# Mutations in a minibinder against FliT

The target is the flagellar protein FliT from Alcaligenaceae.

Target sequence: MNTSVLGHYETIARISHRMLDEAQAKRWDQVLSLGEQYRQAVEVLRNQGVLSDNDREARRALISGILDDDARIRALIFPELERLGTLIGDLRHQRNVLQSYCKQSGHP

Starting binder sequence: MEEFIDYYALYKRHAIQSMKYLKEAQKKIKKLIDDDDDDDEEKLEELQKILNFTKKQLKEADKFRKKILKALQ

The two are predicted to dock like this:
């Protein structure tokens, strides 16, 4: 493998795909752990030299794959976020109904 | 080039934060139910704030994703 700029993009793409696999399995702790590795790999990229013209299309392909993985991870996040919001709303509605029926307060 | 790297770092920071807050919300909701505290409006409001902030982090991540796509042209 090379230690060039392209090689670092390949490392980032590999981490991104692992994050997608873990997100699909709902192992959010693993997604966060991989996210830290991902951040570190991006910082390494900051210290790299200029990408050659020959490597521009390969980089574009790698970045496109990374963005696709991220879009799929985001697609898994949105339904879970909506599910939790609905659950909270249902709990708040249930609480309001119970309070109305009891017509008594004085306990949490 | 370095512009892309800056946008990418910001994008991932916000995306990772959104995942962190989602996990925090999942954990707190499970604990709320397990503790029979699901009638505690203060705790329910706290959870709603976490979800709202998670949504905000996703919006910021999407903003920087668009900047990345523009930079790739």
């Amino acid at each position: 493998m090379n230690t060039s700029v392209l090689g670092h993009y390949e490392t980032i793409a590999r981490i991104s795909h692992r994050m997608l696999d873990e997100a699909q399995a709902k192992r959010w702790d693993q997604v966060l752990s991989l996210g830290e590795q991902y951040r570190q790999a991006v910082e390494v990229l900051r210290n790299q030299g200029v990408l050659s013209d020959n490597d521009r299309e390969a980089r574009r392909a790698l970045i496109s794959g990374i963005l696709d993985d991220d879009a799929r991870i985001r697609a898994l996040i949105f339904p879970e976020l909506e599910r939790l919001g609905t659950l909270i709303g249902d709990l708040r509605h249930q609480r309001n109904v119970l309070q109305s029926y009891c017509k008594q307060s004085g306990h949490p | 080039m370095e512009e892309f790297i800056d946008y990418y770092a910001l994008y991932k920071r916000h995306a990772i934060q959104s995942m962190k807050y989602l996990k925090e919300a999942q954990k707190k909701i499970k604990k709320l139910i397990d503790d029979d505290d699901d009638d505690d409006e203060e705790k329910l409001e706290e959870l709603q704030k976490i979800l709202n902030f998670t949504k905000k982090q996703l919006k910021e991540a999407d903003k920087f994703r668009k900047k990345i796509l523009k930079a790739l042209q």

All structures and effects on binding described here are computational predictions, not measurements.

## Lysine 12 to leucine

With lysine 12 changed to leucine, the binder is predicted to rank far above the starting design. In the binder's first helix, Lys12 lies against the target's Tyr38 and forms a salt bridge with its Asp70. Leucine gives up the bridge, stays against Tyr38 and also reaches the target's Val42. An aromatic ring and a valine make a nonpolar surface, which probably suits leucine better than a charged side chain.

At the binder's N-terminus, Glu2 also gains salt bridges with the target's Arg56 and Arg59, while Met1 leaves Arg59, so the gain may not be wholly local. This mutant becomes the running best.

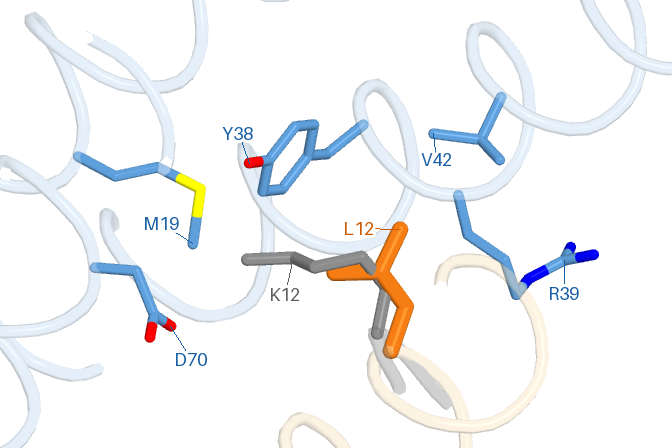
Lysine 12 to leucine near the target's Tyr38, Val42 and Asp70, with the old side chain in gray, the new one in orange and target residues in blue. Throughout, dashed lines are the polar contacts of just the one model drawn; a bond that most other predictions lack is treated as absent in the text.

## Isoleucine 5 to arginine

Computed scoring of isoleucine 5 to arginine places it far below the running best. Ile5, early in the first helix, rests against the target's Arg46. Arginine trades that contact for a hydrogen bond to the backbone of the target's Gln48. The binder's Glu2 loses its salt bridges, and its Tyr8 no longer lies against the target's Tyr38. A positive charge beside Arg46 plausibly unsettles this end of the helix. Ile5 stays.

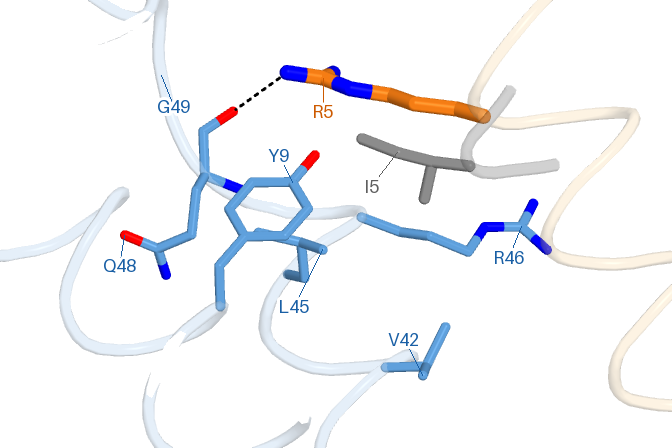
Isoleucine 5 to arginine, with the target's Leu45, Arg46 and Gln48.

## Methionine 19 to isoleucine

Taken alone, the methionine 19 to isoleucine mutant may well bind more tightly than the running best, according to the prediction. Midway along the first helix, Met19 touches the target's Val31 and Ile77. Isoleucine keeps Val31 and exchanges Ile77 for the target's Trp28 and Leu32, while the binder's Leu22 also meets Trp28. A shorter, branched side chain seems to fit this hydrophobic patch better, even though some distant contacts lapse. Ile19 joins Leu12 in the running best.

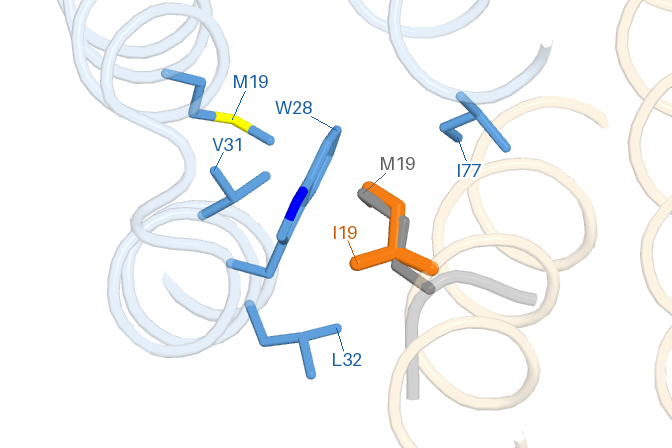
Methionine 19 to isoleucine, with the target's Trp28, Val31, Leu32 and Ile77.

## Tyrosine 8 to phenylalanine

Where tyrosine 8 becomes phenylalanine, predicted affinity slips. Tyr8, in the first helix, hydrogen-bonds to the target's Tyr38 and nestles among Tyr38, Val42 and Leu45. Without the hydroxyl, the ring keeps Val42 and meets the target's Ile66, but loses Tyr38 and Leu45. The binder's Tyr11 also parts from the target's Arg74. The hydroxyl probably helps position the ring in these largely nonpolar surroundings. Tyr8 is retained.

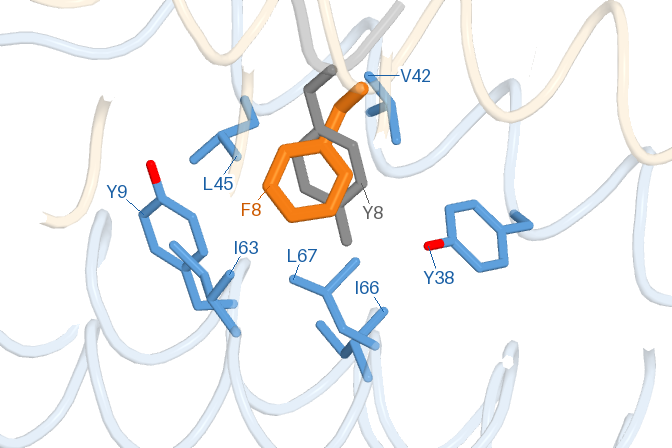
Tyrosine 8 to phenylalanine, with the target's Tyr38, Val42, Leu45 and Ile66.

## Tyrosine 11 to phenylalanine

With tyrosine 11 changed to phenylalanine, the binder likely ranks below the running best in predicted binding. One helical turn beyond Tyr8, the binder's Tyr11 lies along the target's Leu67, Asp70 and Arg74 and hydrogen-bonds to the charged pair. Phenylalanine remains against Leu67 and Asp70 but cannot make those bonds. Leaving charged groups without their polar partner is a likely cost, though contacts also shift around the binder's Leu12 and Leu22. The mutation is dropped.

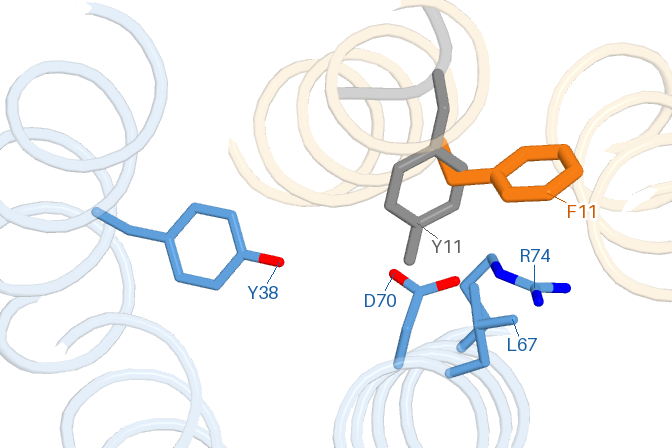
Tyrosine 11 to phenylalanine, with the target's Leu67, Asp70 and Arg74.

## Aspartate 6 to glutamate

Scoring of aspartate 6 to glutamate puts its predicted binding far below that of the running best. Both acids form a salt bridge from the first helix to the target's Arg46, so the local contact does not explain the drop. The binder's Tyr11 does lose its hold on the target's Arg74. The longer side chain might shift the helix, but that is conjecture. Asp6 stays.

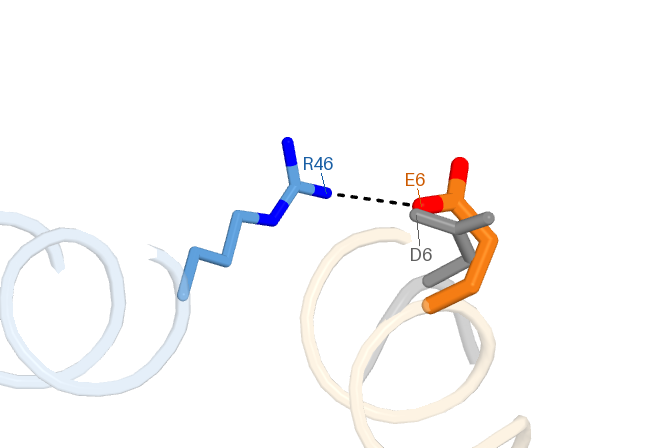
Aspartate 6 to glutamate, with the target's Arg46.

## Methionine 1 to glutamate

On its own, methionine 1 to glutamate is expected to leave binding about as tight as in the running best. At the binder's N-terminal tip, Met1 leans on the target's Arg59, whereas glutamate finds no lasting partner despite its complementary charge. The terminal residue appears to contribute little, and the mutation is not adopted.

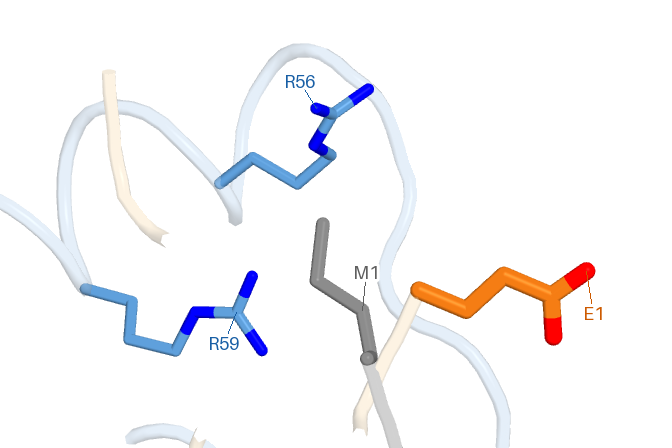
Methionine 1 to glutamate, with the target's Arg56 and Arg59.

## Threonine 54 to tryptophan

Where threonine 54 becomes tryptophan, computed affinity falls sharply. Thr54, in the second helix, touches the target's Leu81. Tryptophan spreads across the target's Ile77, Glu80, Leu81 and Leu84, but the binder's Tyr11 loses its contacts with the target's Leu67 and Arg74. The binder's Leu22 and Gln26 already occupy this area, so the large ring may crowd it and displace the first helix. Covering more surface does not ensure a better fit, and Thr54 is kept.

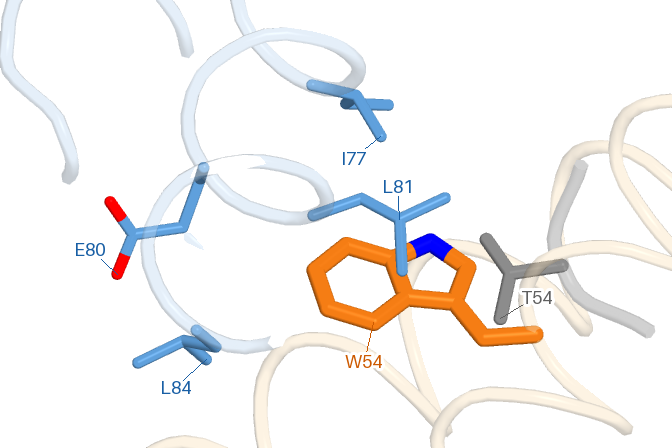
Threonine 54 to tryptophan, with the target's Ile77, Glu80, Leu81 and Leu84.

## Lysine 23 to leucine

With lysine 23 changed to leucine, the binder is predicted to rank above the running best. Lys23, in the first helix, forms a salt bridge with the target's Asp29 and touches its Leu32. Leucine loses both interactions, remains beside Asp29 and settles against the target's Trp28. Nonpolar contact with the indole ring seems to be worth more here than the charge pair.

Elsewhere, the binder's Ile16 meets the target's Arg39, and its Asp62 bridges to the target's Arg74, which may also help. Leu23 is carried forward with Leu12 and Ile19.

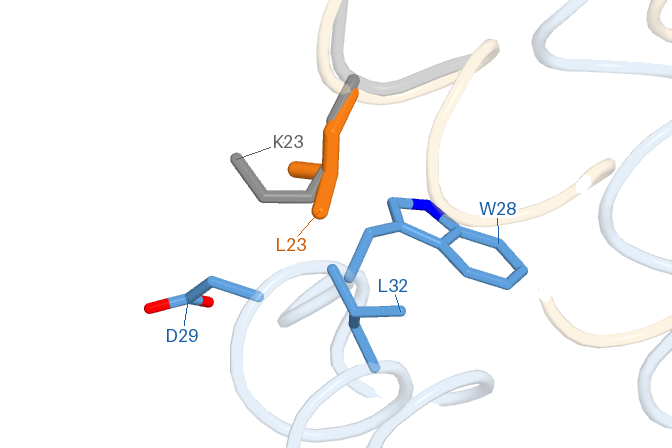
Lysine 23 to leucine, with the target's Trp28, Asp29 and Leu32.

## Tyrosine 11 to isoleucine

Computed scoring of tyrosine 11 to isoleucine places it far below the running best. The binder's Tyr11 lies against the target's Leu67 and Asp70 and hydrogen-bonds to Asp70 and Arg74. The shorter isoleucine only grazes that charged pair and loses Leu67, while the binder's Leu12 leaves the target's Val42. Together with the milder loss for phenylalanine, this suggests that both the ring's reach and its hydroxyl matter. Tyr11 remains.

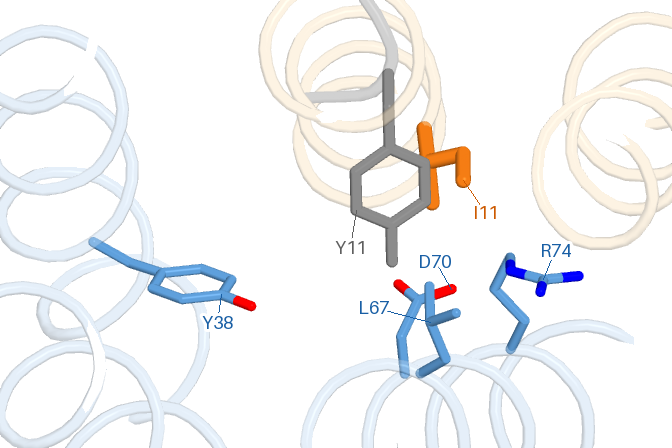
Tyrosine 11 to isoleucine, with the target's Leu67, Asp70 and Arg74.

## Alanine 9 to isoleucine

Taken alone, the alanine 9 to isoleucine mutant is predicted to bind about as tightly as the running best. Ala9, in the first helix, scarcely reaches the target's Glu43 and Arg46, and isoleucine makes firmer contact with both. These charged neighbors probably offer little reward for added hydrophobic bulk. Ala9 stays.

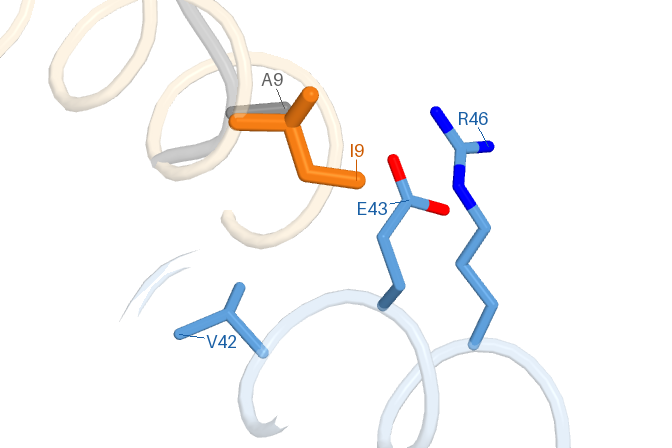
Alanine 9 to isoleucine, with the target's Glu43 and Arg46.

## Leucine 69 to isoleucine

Where leucine 69 becomes isoleucine, modelled affinity is preserved. Near the end of the second helix, Leu69 rests on the target's Leu67, which isoleucine only brushes. Far away, the binder's Ile33 gains contact with the target's Leu87. Other binder residues also cover Leu67, which may explain the tolerance. The running best is unchanged.

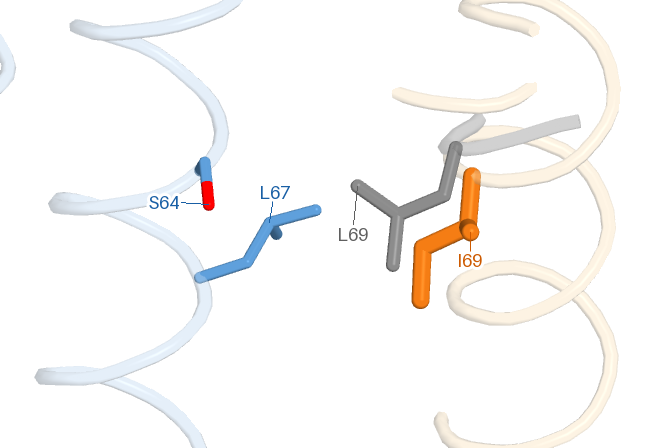
Leucine 69 to isoleucine, with the target's Ser64 and Leu67.

## Aspartate 39 to glutamate

With aspartate 39 changed to glutamate, the binder likely ranks alongside the running best in predicted binding. This position is in the acidic loop between the binder's helices, and either side chain makes only glancing contact with the target's Arg95. The extra length yields no salt bridge, and Asp39 is kept.

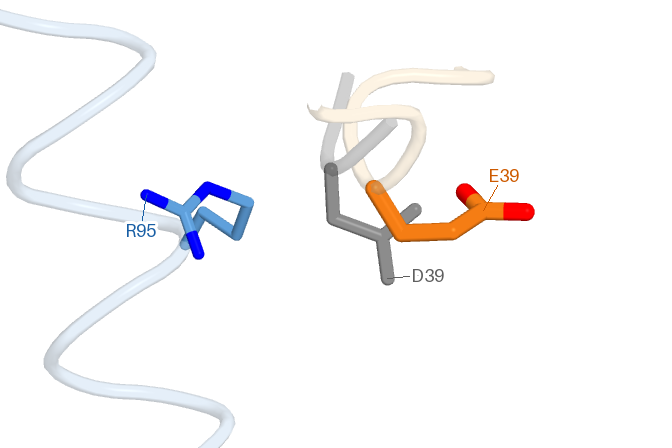
Aspartate 39 to glutamate, with the target's Arg95.

## Leucine 23 to valine

Scoring of leucine 23 to valine leaves it level with the running best in predicted binding. The smaller side chain loses the target's Asp29 but still meets its Trp28. Both leucine and valine touch that ring where lysine does not, supporting the idea that Trp28 is the useful partner for this binder position. Leu23 is retained.

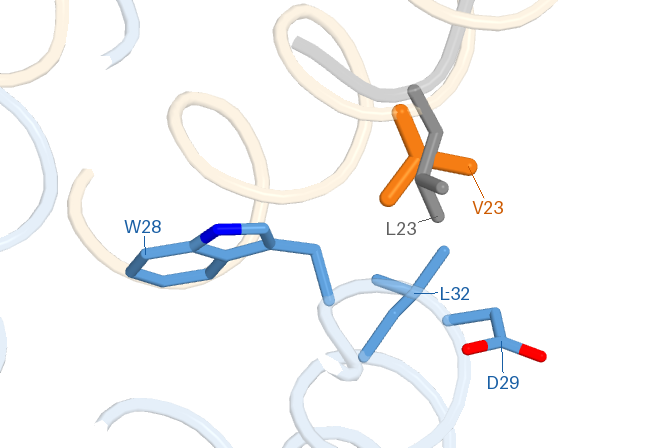
Leucine 23 to valine, with the target's Trp28, Asp29 and Leu32.

## Leucine 72 to glutamine

On its own, the leucine 72 to glutamine mutant is expected to bind about as tightly as the running best. At the end of the second helix, Leu72 touches the target's Ile63 and hydrogen-bonds through its backbone to the target's Arg60. Glutamine preserves both interactions and also lies along Arg60. A backbone bond needs no particular side chain, which may be why a polar residue serves equally well. Leu72 stays.

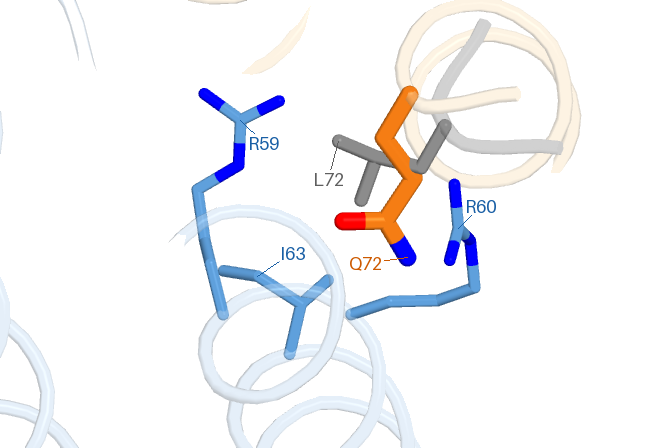
Leucine 72 to glutamine, with the target's Arg60 and Ile63.

## Leucine 44 to asparagine

Where leucine 44 becomes asparagine, predicted affinity holds steady. Early in the second helix, Leu44 lies against the target's Leu91 and Arg92. Asparagine keeps Arg92 and swaps Leu91 for the target's Ile88, while the binder's Ile29 leaves the target's Leu87. This end of the interface seems not to depend on a hydrophobic residue at binder position 44. The mutation is not carried forward.

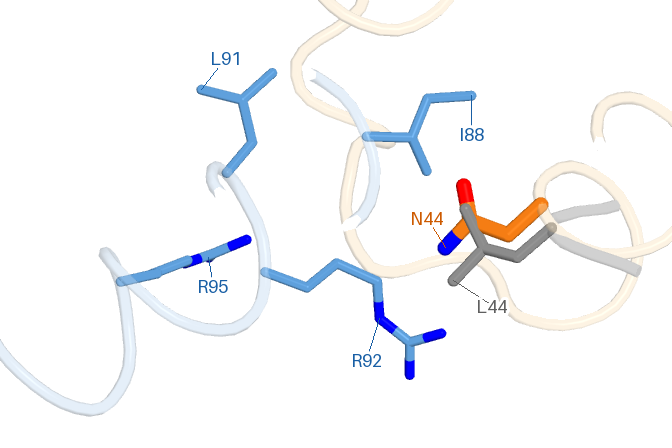
Leucine 44 to asparagine, with the target's Ile88, Leu91 and Arg92.

## Glutamine 26 to tryptophan

With glutamine 26 changed to tryptophan, the binder is predicted to rank below the running best. Gln26, in the first helix, hydrogen-bonds to the target's Glu80 and fits against Glu80 and Leu84. Tryptophan keeps a hydrogen bond to Glu80 and the Leu84 contact, but its ring lies against the target's Arg83 instead of Glu80. The contacts do not clearly explain the loss, though the rigid ring may fit less comfortably than a flexible amide. Gln26 remains.

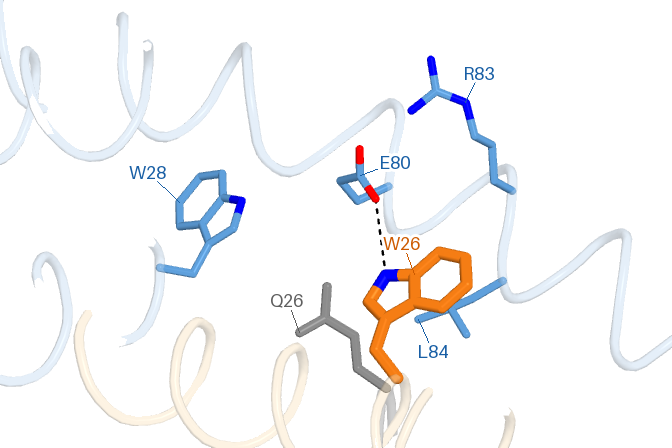
Glutamine 26 to tryptophan, with the target's Glu80, Arg83 and Leu84.

## Glutamate 2 to glutamine

Computed scoring of glutamate 2 to glutamine places it level with the running best. Just ahead of the first helix, Glu2 forms a salt bridge with the target's Arg59. Glutamine instead hydrogen-bonds to the backbone of the target's Arg46. The bridge therefore looks replaceable, and the running best keeps Glu2.

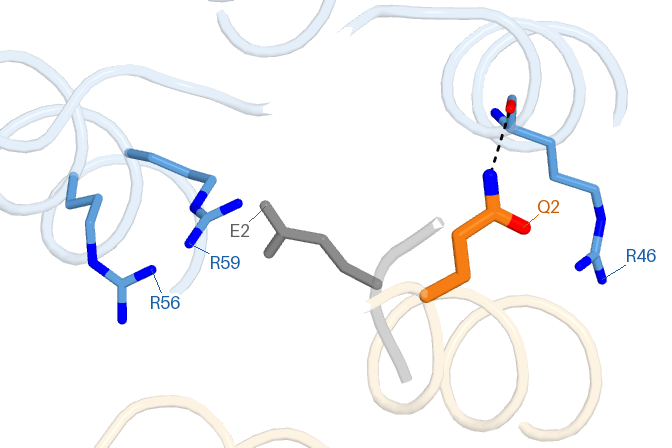
Glutamate 2 to glutamine, with the target's Arg46 and Arg59.

## The resulting design

The best design overall carries lysine 12 to leucine, methionine 19 to isoleucine and lysine 23 to leucine. It ranks far above the starting design in predicted binding, and its interface is modelled with confidence.

Final binder sequence: MEEFIDYYALYLRHAIQSIKYLLEAQKKIKKLIDDDDDDDEEKLEELQKILNFTKKQLKEADKFRKKILKALQ

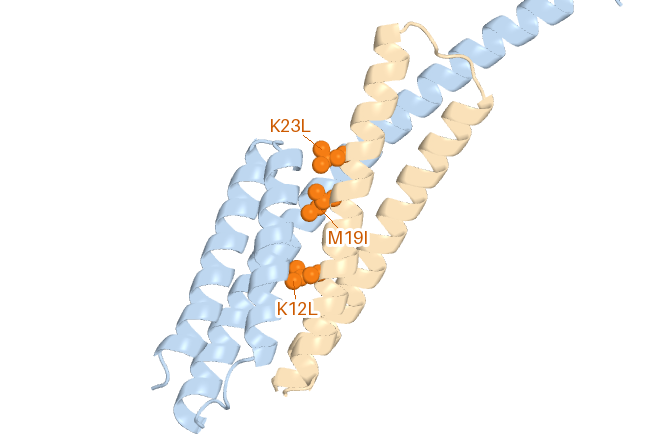
The whole final complex, with the target in pale blue, the binder in pale orange and the side chains that differ from the start as orange spheres.

## What FliT wants from a binder

The predictions favor aliphatic side chains along the binder's first helix: leucine at 12 against the target's Tyr38 and Val42, isoleucine at 19 against its Val31 and Leu32, and leucine or valine at 23 against its Trp28. At 12 and 23, these are preferred even to a lysine that makes a salt bridge.

They also favor specific polar anchors. Binder positions 8 and 11 do best with tyrosine, the first bonding to the target's Tyr38 and the second to its Asp70 and Arg74. Contact between Tyr11 and Arg74 fades in most of the mutants predicted to bind less well, so it is worth checking after any mutation. Ile5 and Asp6 are worth keeping beside the target's Arg46, as is Gln26 beside its Glu80.

The binder's second helix covers the target's Leu67, Ile77, Phe78, Leu81 and Ile88 with nonpolar residues and pairs acids with its Arg74, Arg92 and Arg95, though most of these contacts are untested by mutation. Binder positions 1, 2, 9, 39, 44, 69 and 72 accept the substitutions tried without a predicted gain. The predictions argue against arginine at 5, glutamate at 6, loss of either tyrosine hydroxyl at 8 or 11, and tryptophan at 26 or 54.